# Antibody Fv variants against a tetratricopeptide repeat protein

The target was a tetratricopeptide repeat protein from Gammaproteobacteria: MNKPLRQWLLAQASYYMEYLQPRKSIALLEAVKRFEPKNPDVYRMLSYAYLQIDRPEDSIKAADTFLQYAKPGMDTRAIKWIKGRALLKKRKKAAVK

The starting Fv, with its heavy chain (HC) and light chain (LC) each numbered sequentially, was: VH: QVQLVQSGAEVKKPGASVKVSCKASGYTFFEHLIHWVRQAPGQGLEWMGYINPLLNLANYHQNFKDRVTMTRDTSISTAYMELSRLRSDDTAVYYCARALTPSRSGHAFDPWGQGTTVTVSS VL: DIVMSQSPSSLSASVGDRVTITCKSSQSLVFDENGKKALAWYQQKPGKSPKLLIYWVSNRASGVPDRFSGSGSGTDFTLTISSLQPEDFATYYCQQYGVTVTFGQGTKLEIK

Computed backbone of the complex, before any changes:
Amino acid sequence: MNKPLRQWLLAQASYYMEYLQPRKSIALLEAVKRFEPKNPDVYRMLSYAYLQIDRPEDSIKAADTFLQYAKPGMDTRAIKWIKGRALLKKRKKAAVK
Amino acid sequence: QVQLVQSGAEVKKPGASVKVSCKASGYTFFEHLIHWVRQAPGQGLEWMGYINPLLNLANYHQNFKDRVTMTRDTSISTAYMELSRLRSDDTAVYYCARALTPSRSGHAFDPWGQGTTVTVSS
Amino acid sequence: DIVMSQSPSSLSASVGDRVTITCKSSQSLVFDENGKKALAWYQQKPGKSPKLLIYWVSNRASGVPDRFSGSGSGTDFTLTISSLQPEDFATYYCQQYGVTVTFGQGTKLEIK
Repeated sequence: MNKPLRQWLLAQASYYMEYLQPRKSIALLEAVKRFEPKNPDVYRMLSYAYLQIDRPEDSIKAADTFLQYAKPGMDTRAIKWIKGRALLKKRKKAAVK
Repeated sequence: QVQLVQSGAEVKKPGASVKVSCKASGYTFFEHLIHWVRQAPGQGLEWMGYINPLLNLANYHQNFKDRVTMTRDTSISTAYMELSRLRSDDTAVYYCARALTPSRSGHAFDPWGQGTTVTVSS
Repeated sequence: DIVMSQSPSSLSASVGDRVTITCKSSQSLVFDENGKKALAWYQQKPGKSPKLLIYWVSNRASGVPDRFSGSGSGTDFTLTISSLQPEDFATYYCQQYGVTVTFGQGTKLEIK
């Protein structure tokens, strides 16, 4: 996938999340993932989108995939914050049961 | 108190670049977009774009997309706007502004930074 | 881009007057599932940053006095100051934030 197309698709996915359409963002990002399965930016966006739709297990899985593909020196503070929020939400769901 | 504090005034020559910083405090930096707006002397407000600090993704107004880069450093809660190939008509006050609510419904701005004056002269 | 047209460009008024500033959008601003319109108003005093007054057409921001109110119908939006005070000398901007962001050109309010 060429850089201009990737940038455009990621910007569209960001737009959908900002305008409360995280399911459309996920659909777009899953498509980008098929072409760039090792791109950590895709997994950071997926992790946040799954958190927004109350799917904490999928959010955690995407966060761990980000960390697997992150290059040395990449900032991991944002993804760790997302994962922390997803773990808390998973724990709350388990306690209700 | 929620606050945005910008870097100091800059004087530049045509063709140079400027990088303005915007340090955030009093809220969770990841949760709100940071927008950049400029105001030429005696003129109105002109939106330049935003950075999503959680995702490290920026969206730029068409008029600036070839010359502007918006970034952030999450370790110091700071957003940056860099404008290259400066012209005399880039002389303006440059503001950062926080989107009022987390990225769910709106981009009204509260608060604004104090502004950074950039003067471009030969 | 959505064009935001303000009127008047400037006005003079006395303390105690009711002041109305209008803003017209080139297209609909309904961008929320609840039908909310993405319209804000800002006050800017000379040498200062803009200050948020109103968002979602009619919601007053924290600390904004009750004399400031916003309304709108269709593409026409209004900021009203019910009883003008000396500290209300400023330039006022409307903003749409639905698609991208655009500002009106501003309305300068001078106190007689």

All structures and binding effects described here were predicted by computation, and none was measured at the bench.

1. The first design changed LC Val99 to Gly in CDR-L3, where the valine's backbone hydrogen-bonded to target Tyr19. Next to the starting Fv, this variant was predicted to bind better, and it became the current lead. Glycine kept the bond, while HC Ser105 gained a backbone-to-backbone hydrogen bond with target Glu18 and HC His107 lost contact with Tyr19. The valine side chain was apparently dispensable, and removing it may have let the neighbouring loops resettle.

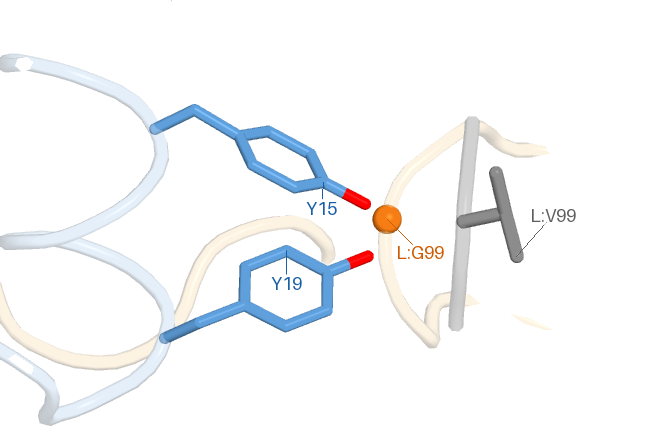
LC Val99 to Gly, with the old side chain in gray, the new residue in orange and target Tyr15 and Tyr19 in blue. Throughout, dashed lines are the polar contacts of just the one model drawn; the text goes by what most predictions agree on, which may be fewer bonds.

2. HC Ser105 to Gly altered the CDR-H3 residue that had just acquired the backbone bond to target Glu18. The computed call was far better binding, and the change was carried forward. Glycine made no lasting target contact itself, but HC Asn52, Leu55 and Leu57 gained contacts with target Glu18, Met17 and Ser14, respectively. A more flexible CDR-H3 may have allowed CDR-H2 to seat more closely.

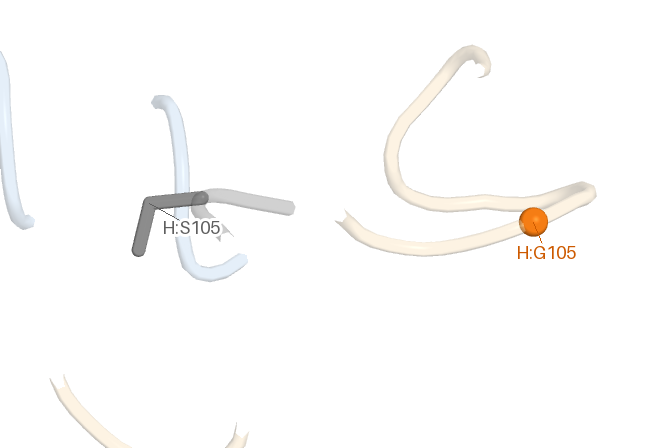
HC Ser105 to Gly, with the old binder laid onto the new pose and no target residue near enough to draw.

3. HC Phe30 to Glu replaced a CDR-H1 ring that lay against target Arg77, Ala78 and Trp81. With glutamate there, predicted binding weakened sharply, and the current lead stood. Glu30 found no stable partner and the pose shifted. LC Glu33 gained a salt bridge to target Arg23, but HC Thr28 left Trp81, and HC Tyr50 and Asn52 each lost an interaction with target Glu18. A carboxylate was probably a poor substitute on this largely nonpolar patch, even with an arginine nearby.

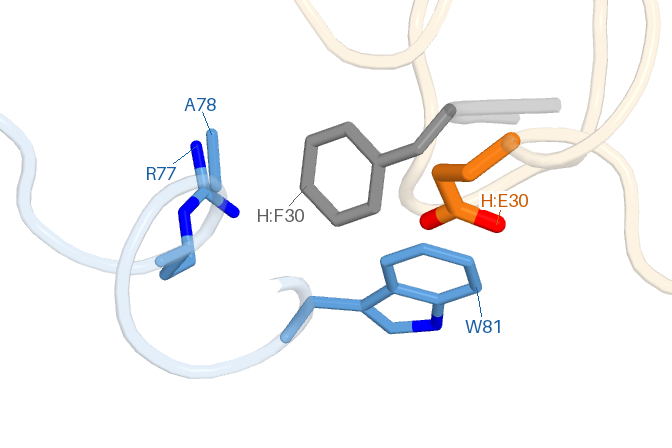
HC Phe30 to Glu beside target Arg77, Ala78 and Trp81.

4. HC Leu57 to Val shortened a CDR-H2 side chain that touched target Leu10, Ser14 and Met45. Compared with the current lead, the variant was predicted to bind better, and it took over. Valine kept Ser14 and Met45 and traded Leu10 for target Ala11, which HC Asn59 now reached too. The smaller hydrophobic group seemed to let the loop lie closer to that helix.

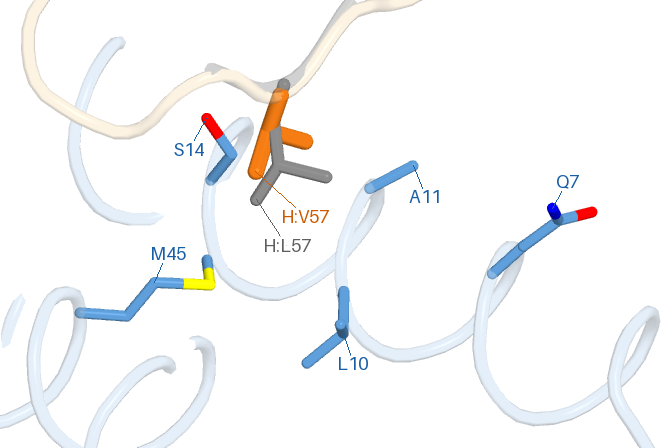
HC Leu57 to Val among target Gln7, Leu10, Ala11, Ser14 and Met45.

5. HC Leu33 to Tyr put a ring in CDR-H1 where leucine had rested against target Glu18. The prediction came out far worse, so leucine stayed. Tyrosine only grazed target Ser14 and Glu18. HC Asn52 lost its hydrogen bond to Glu18, and HC Asn59 lost both its packing against target Ala11 and its bond to that residue's backbone. The ring was probably too bulky for this spot.

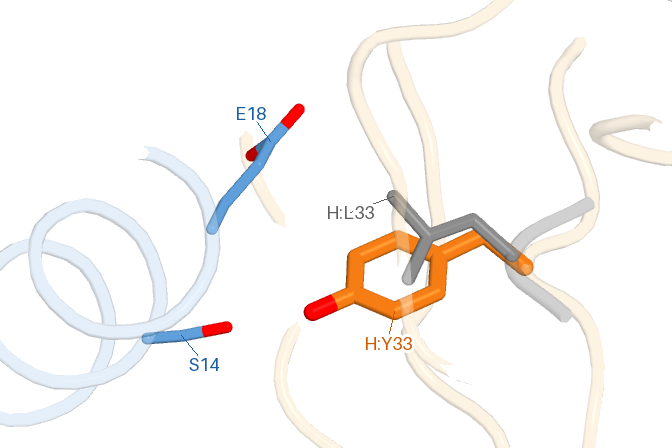
HC Leu33 to Tyr near target Ser14 and Glu18.

6. HC Phe30 to Gln exchanged the ring on target Arg77, Ala78 and Trp81 for a neutral amide. With this change, modelled binding weakened, and phenylalanine was retained. Glutamine merely brushed Trp81, and HC Thr28 again lost hold of that tryptophan. The penalty was smaller than with glutamate, suggesting that losing the aromatic surface was costly and that a charge added to the cost.

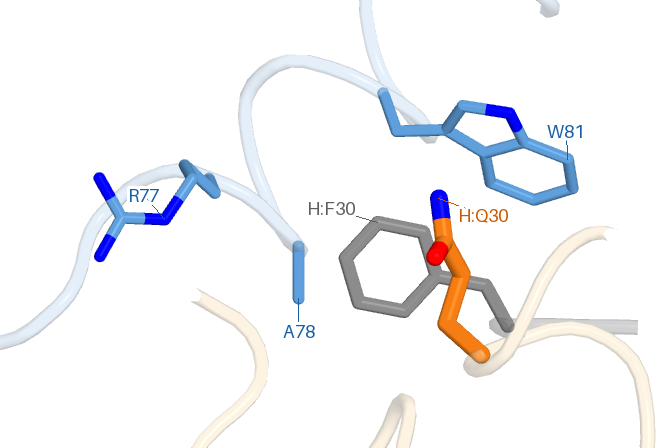
HC Phe30 to Gln facing target Arg77, Ala78 and Trp81.

7. HC Leu55 to Trp enlarged a CDR-H2 residue that nestled among target Met17, Met45 and Tyr48, its backbone hydrogen-bonded to target Arg44. Beside the current lead, the variant was expected to bind worse, and it was dropped. Tryptophan kept those interactions, added packing against Arg44 and target Ser14, and hydrogen-bonded to the serine, but HC Val57 lost Met45. Crowding may have outweighed the extra contacts.

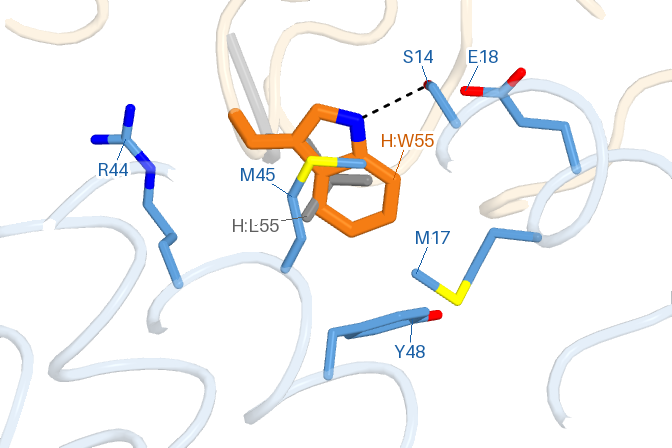
HC Leu55 to Trp amid target Ser14, Met17, Arg44, Met45 and Tyr48.

8. HC Leu33 to Asn swapped the nonpolar neighbour of target Glu18 for a polar one of similar size. The computed verdict was far worse binding, leaving the current lead in place. Asparagine did hydrogen-bond to Glu18, yet HC Asn59 again lost both interactions with target Ala11. Since bulk could hardly be blamed here, leucine's hydrophobic surface probably mattered as well.

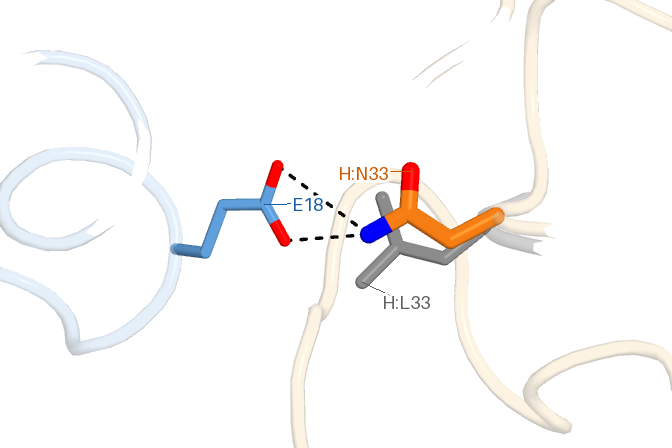
HC Leu33 to Asn next to target Glu18.

9. HC Leu33 to His placed an imidazole where leucine met target Glu18. With histidine, predicted binding fell steeply, and the change was not kept. The ring both touched Glu18 and hydrogen-bonded to it, but HC Asn52 lost its own bond to that glutamate and HC Asn59 came away from target Ala11. Like tyrosine and asparagine, histidine appeared to disturb a CDR-H2 arrangement that leucine supported.

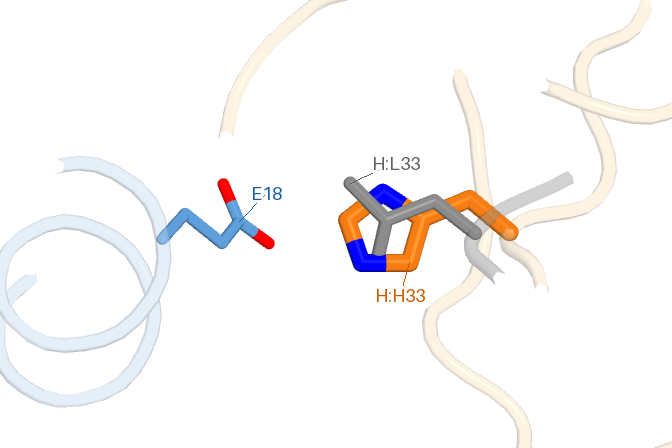
HC Leu33 to His alongside target Glu18.

10. LC Thr100 to Ser removed a methyl group from a CDR-L3 residue whose backbone hydrogen-bonded to target Tyr19. The variant was predicted to bind about as well as the current lead, which kept its threonine. Serine made the same main-chain bond, so the methyl group presumably contributed little.

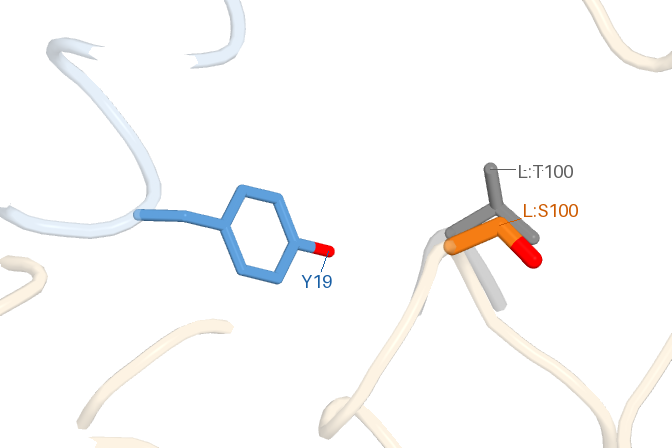
LC Thr100 to Ser beside target Tyr19.

11. HC Leu55 to Lys introduced a charge where leucine contacted target Met17, Met45 and Tyr48 and bonded through its backbone to target Arg44. The predicted call was far worse, and leucine remained. The variant could not be placed reliably on the target, so its contacts were unknown. The cost of burying a charged amine among methionines and a tyrosine was a plausible cause.

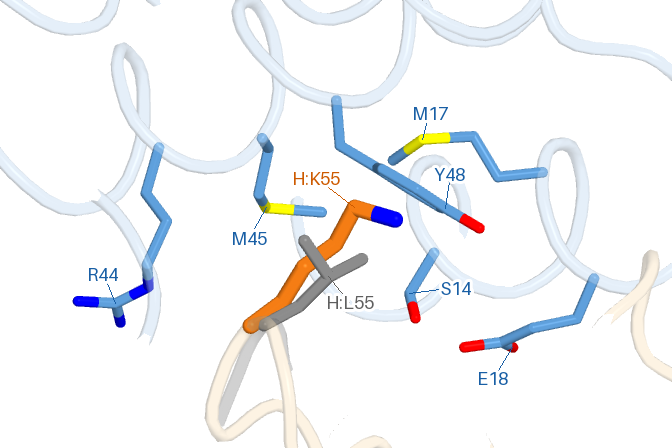
HC Leu55 to Lys, laid onto the earlier design's pose, with target Met17, Arg44, Met45 and Tyr48.

12. HC Leu54 to Phe changed the CDR-H2 residue lodged among target Tyr48, Ala78, Trp81 and Ile82. With phenylalanine, computed binding weakened greatly, and the current lead was unchanged. The ring touched the same residues, while across the interface LC Phe31 lost target Tyr19. The local contacts did not explain so large a drop, though a ring in a leucine-sized hollow might have strained the fit.

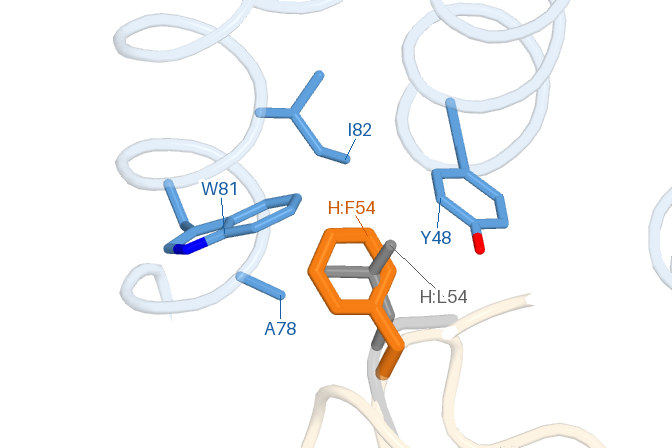
HC Leu54 to Phe among target Tyr48, Ala78, Trp81 and Ile82.

13. HC Phe109 to Met altered a CDR-H3 residue that had no persistent contact with the target. Against the current lead, the variant was modelled as binding about equally well, and it was not adopted. Methionine also stayed off the target, and either hydrophobic residue could probably support the loop.

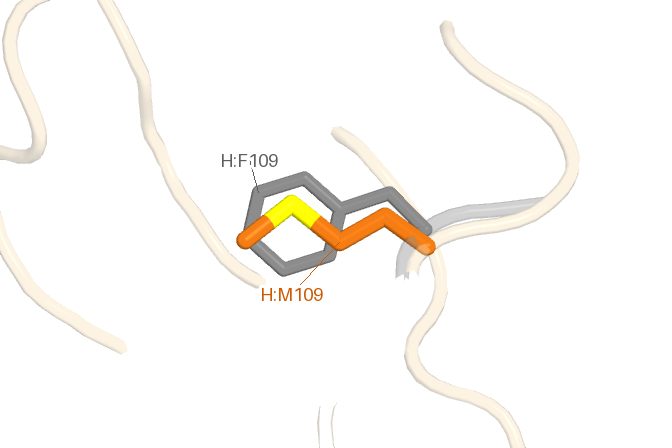
HC Phe109 to Met, with no target residue within drawing range.

14. HC Asn52 to Leu removed a CDR-H2 amide that lay against target Glu18 and hydrogen-bonded to it. The modelled result was far worse binding, so asparagine stayed. Leucine made only glancing contact with target Ser14 and Glu18, and HC Tyr50 also lost its bond to the glutamate. This likely left the carboxylate short of polar partners inside the interface.

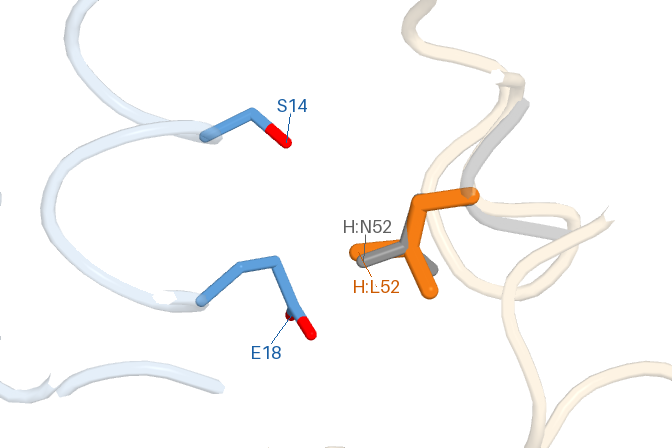
HC Asn52 to Leu near target Ser14 and Glu18.

15. HC Glu31 to Asp shortened an acidic CDR-H1 residue that leaned on target Trp81. With aspartate, predicted binding held steady, and the current lead stood. Asp31 kept the Trp81 contact and added a salt bridge to target Arg85. The new pair brought no clear benefit, perhaps because water competed for both charges.

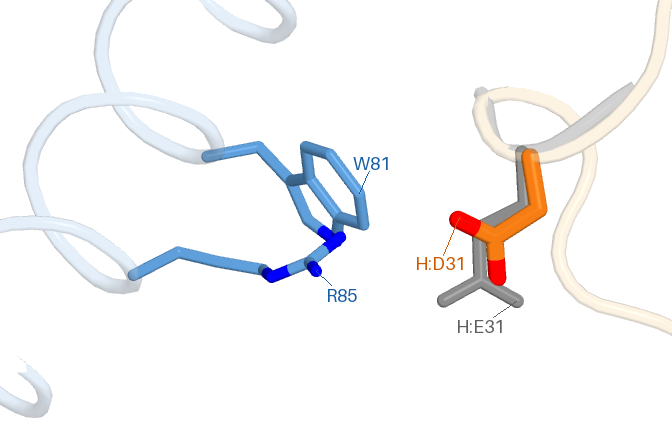
HC Glu31 to Asp with target Trp81 and Arg85.

16. HC Asn52 to Lys put a positive charge in place of the amide bonded to target Glu18. Relative to the current lead, the variant was predicted to bind worse, and it was set aside. Lysine formed a salt bridge with Glu18 and touched both it and target Tyr48, but HC Tyr50 lost its bond and its packing with the glutamate. Lysine probably fared better than leucine because it still offered a polar partner, though its length seemed to displace Tyr50.

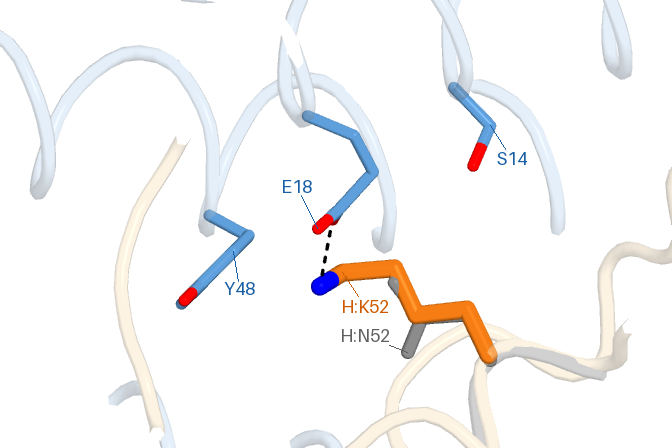
HC Asn52 to Lys beside target Ser14, Glu18 and Tyr48.

17. LC Phe31 to Tyr added a hydroxyl to the CDR-L1 ring that sat against target Tyr19 and Leu20. The computed call was no real difference, and phenylalanine was kept. Tyrosine touched the same residues, which suggested that the ring did the work.

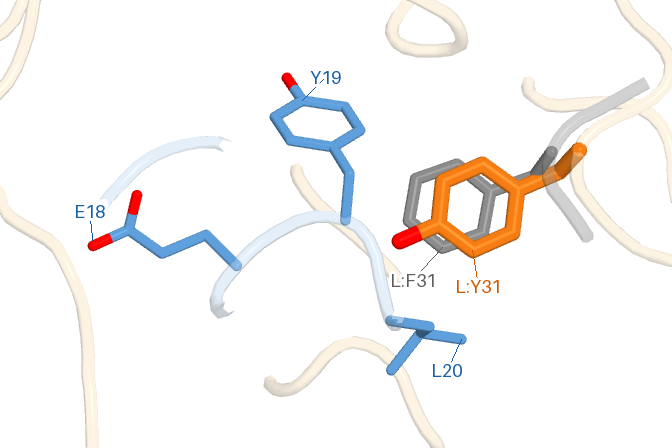
LC Phe31 to Tyr near target Glu18, Tyr19 and Leu20.

18. HC Leu54 to Trp placed an indole where leucine met target Tyr48, Ala78, Trp81 and Ile82. With tryptophan, expected binding dropped sharply, and leucine was retained. No dependable model of the complex emerged, so no new contacts could be assigned. Taken with the phenylalanine result, this pointed to a site with too little room for an aromatic ring.

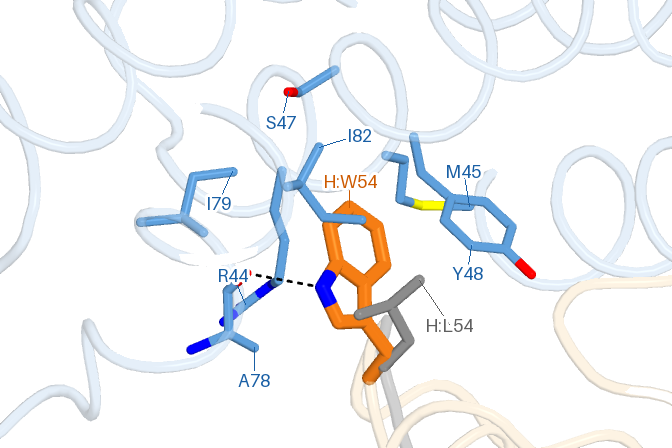
HC Leu54 to Trp with surrounding target residues, including Tyr48, Ala78, Ile79 and Ile82.

The best of the series was design 4, which combined LC Val99 to Gly, HC Ser105 to Gly and HC Leu57 to Val. It was predicted to bind far better than the starting Fv, and its interface was modelled with confidence.

Its sequence was: VH: QVQLVQSGAEVKKPGASVKVSCKASGYTFFEHLIHWVRQAPGQGLEWMGYINPLLNVANYHQNFKDRVTMTRDTSISTAYMELSRLRSDDTAVYYCARALTPSRGGHAFDPWGQGTTVTVSS VL: DIVMSQSPSSLSASVGDRVTITCKSSQSLVFDENGKKALAWYQQKPGKSPKLLIYWVSNRASGVPDRFSGSGSGTDFTLTISSLQPEDFATYYCQQYGGTVTFGQGTKLEIK

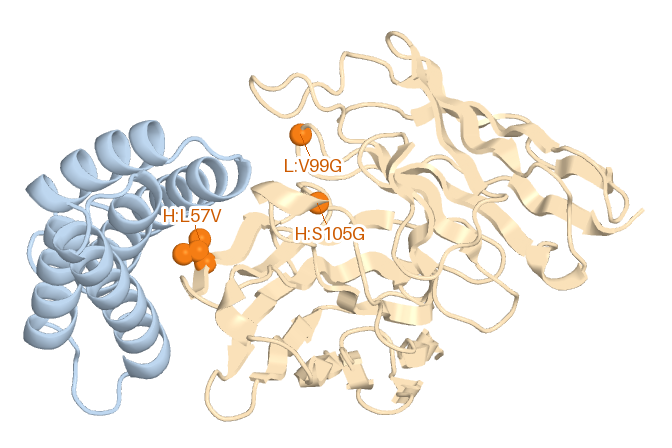
The whole final complex, with the target in pale blue, the binder in pale orange and the changed side chains as orange spheres.

Against this target, the predictions favored well-fitted hydrophobic residues around a polar centre at target Glu18. HC Phe30 covered target Arg77, Ala78 and Trp81, HC Leu54 sat among target Tyr48, Ala78, Trp81 and Ile82, and HC Leu55 met target Met17, Met45 and Tyr48. Glu18 was best served by hydrogen bonds from HC Tyr50 and Asn52, with nonpolar HC Leu33 alongside. The framework residues HC Arg72 and Thr74 engaged target Asp75, but they were never varied.

Smaller residues were favored at HC 57, as valine, and at HC 105 and LC 99, as glycine. Conservative changes at HC 31, HC 109, LC 31 and LC 100 made little predicted difference. The predictions argued against polar replacements for HC Phe30, aromatic rings at HC 54, extra bulk or a positive charge at HC 55, polar or aromatic residues at HC 33, and a nonpolar or long charged side chain at HC 52. Here a new hydrogen bond or salt bridge from a substituted side chain did not improve computed binding, and it often came at the expense of a neighbour's contacts.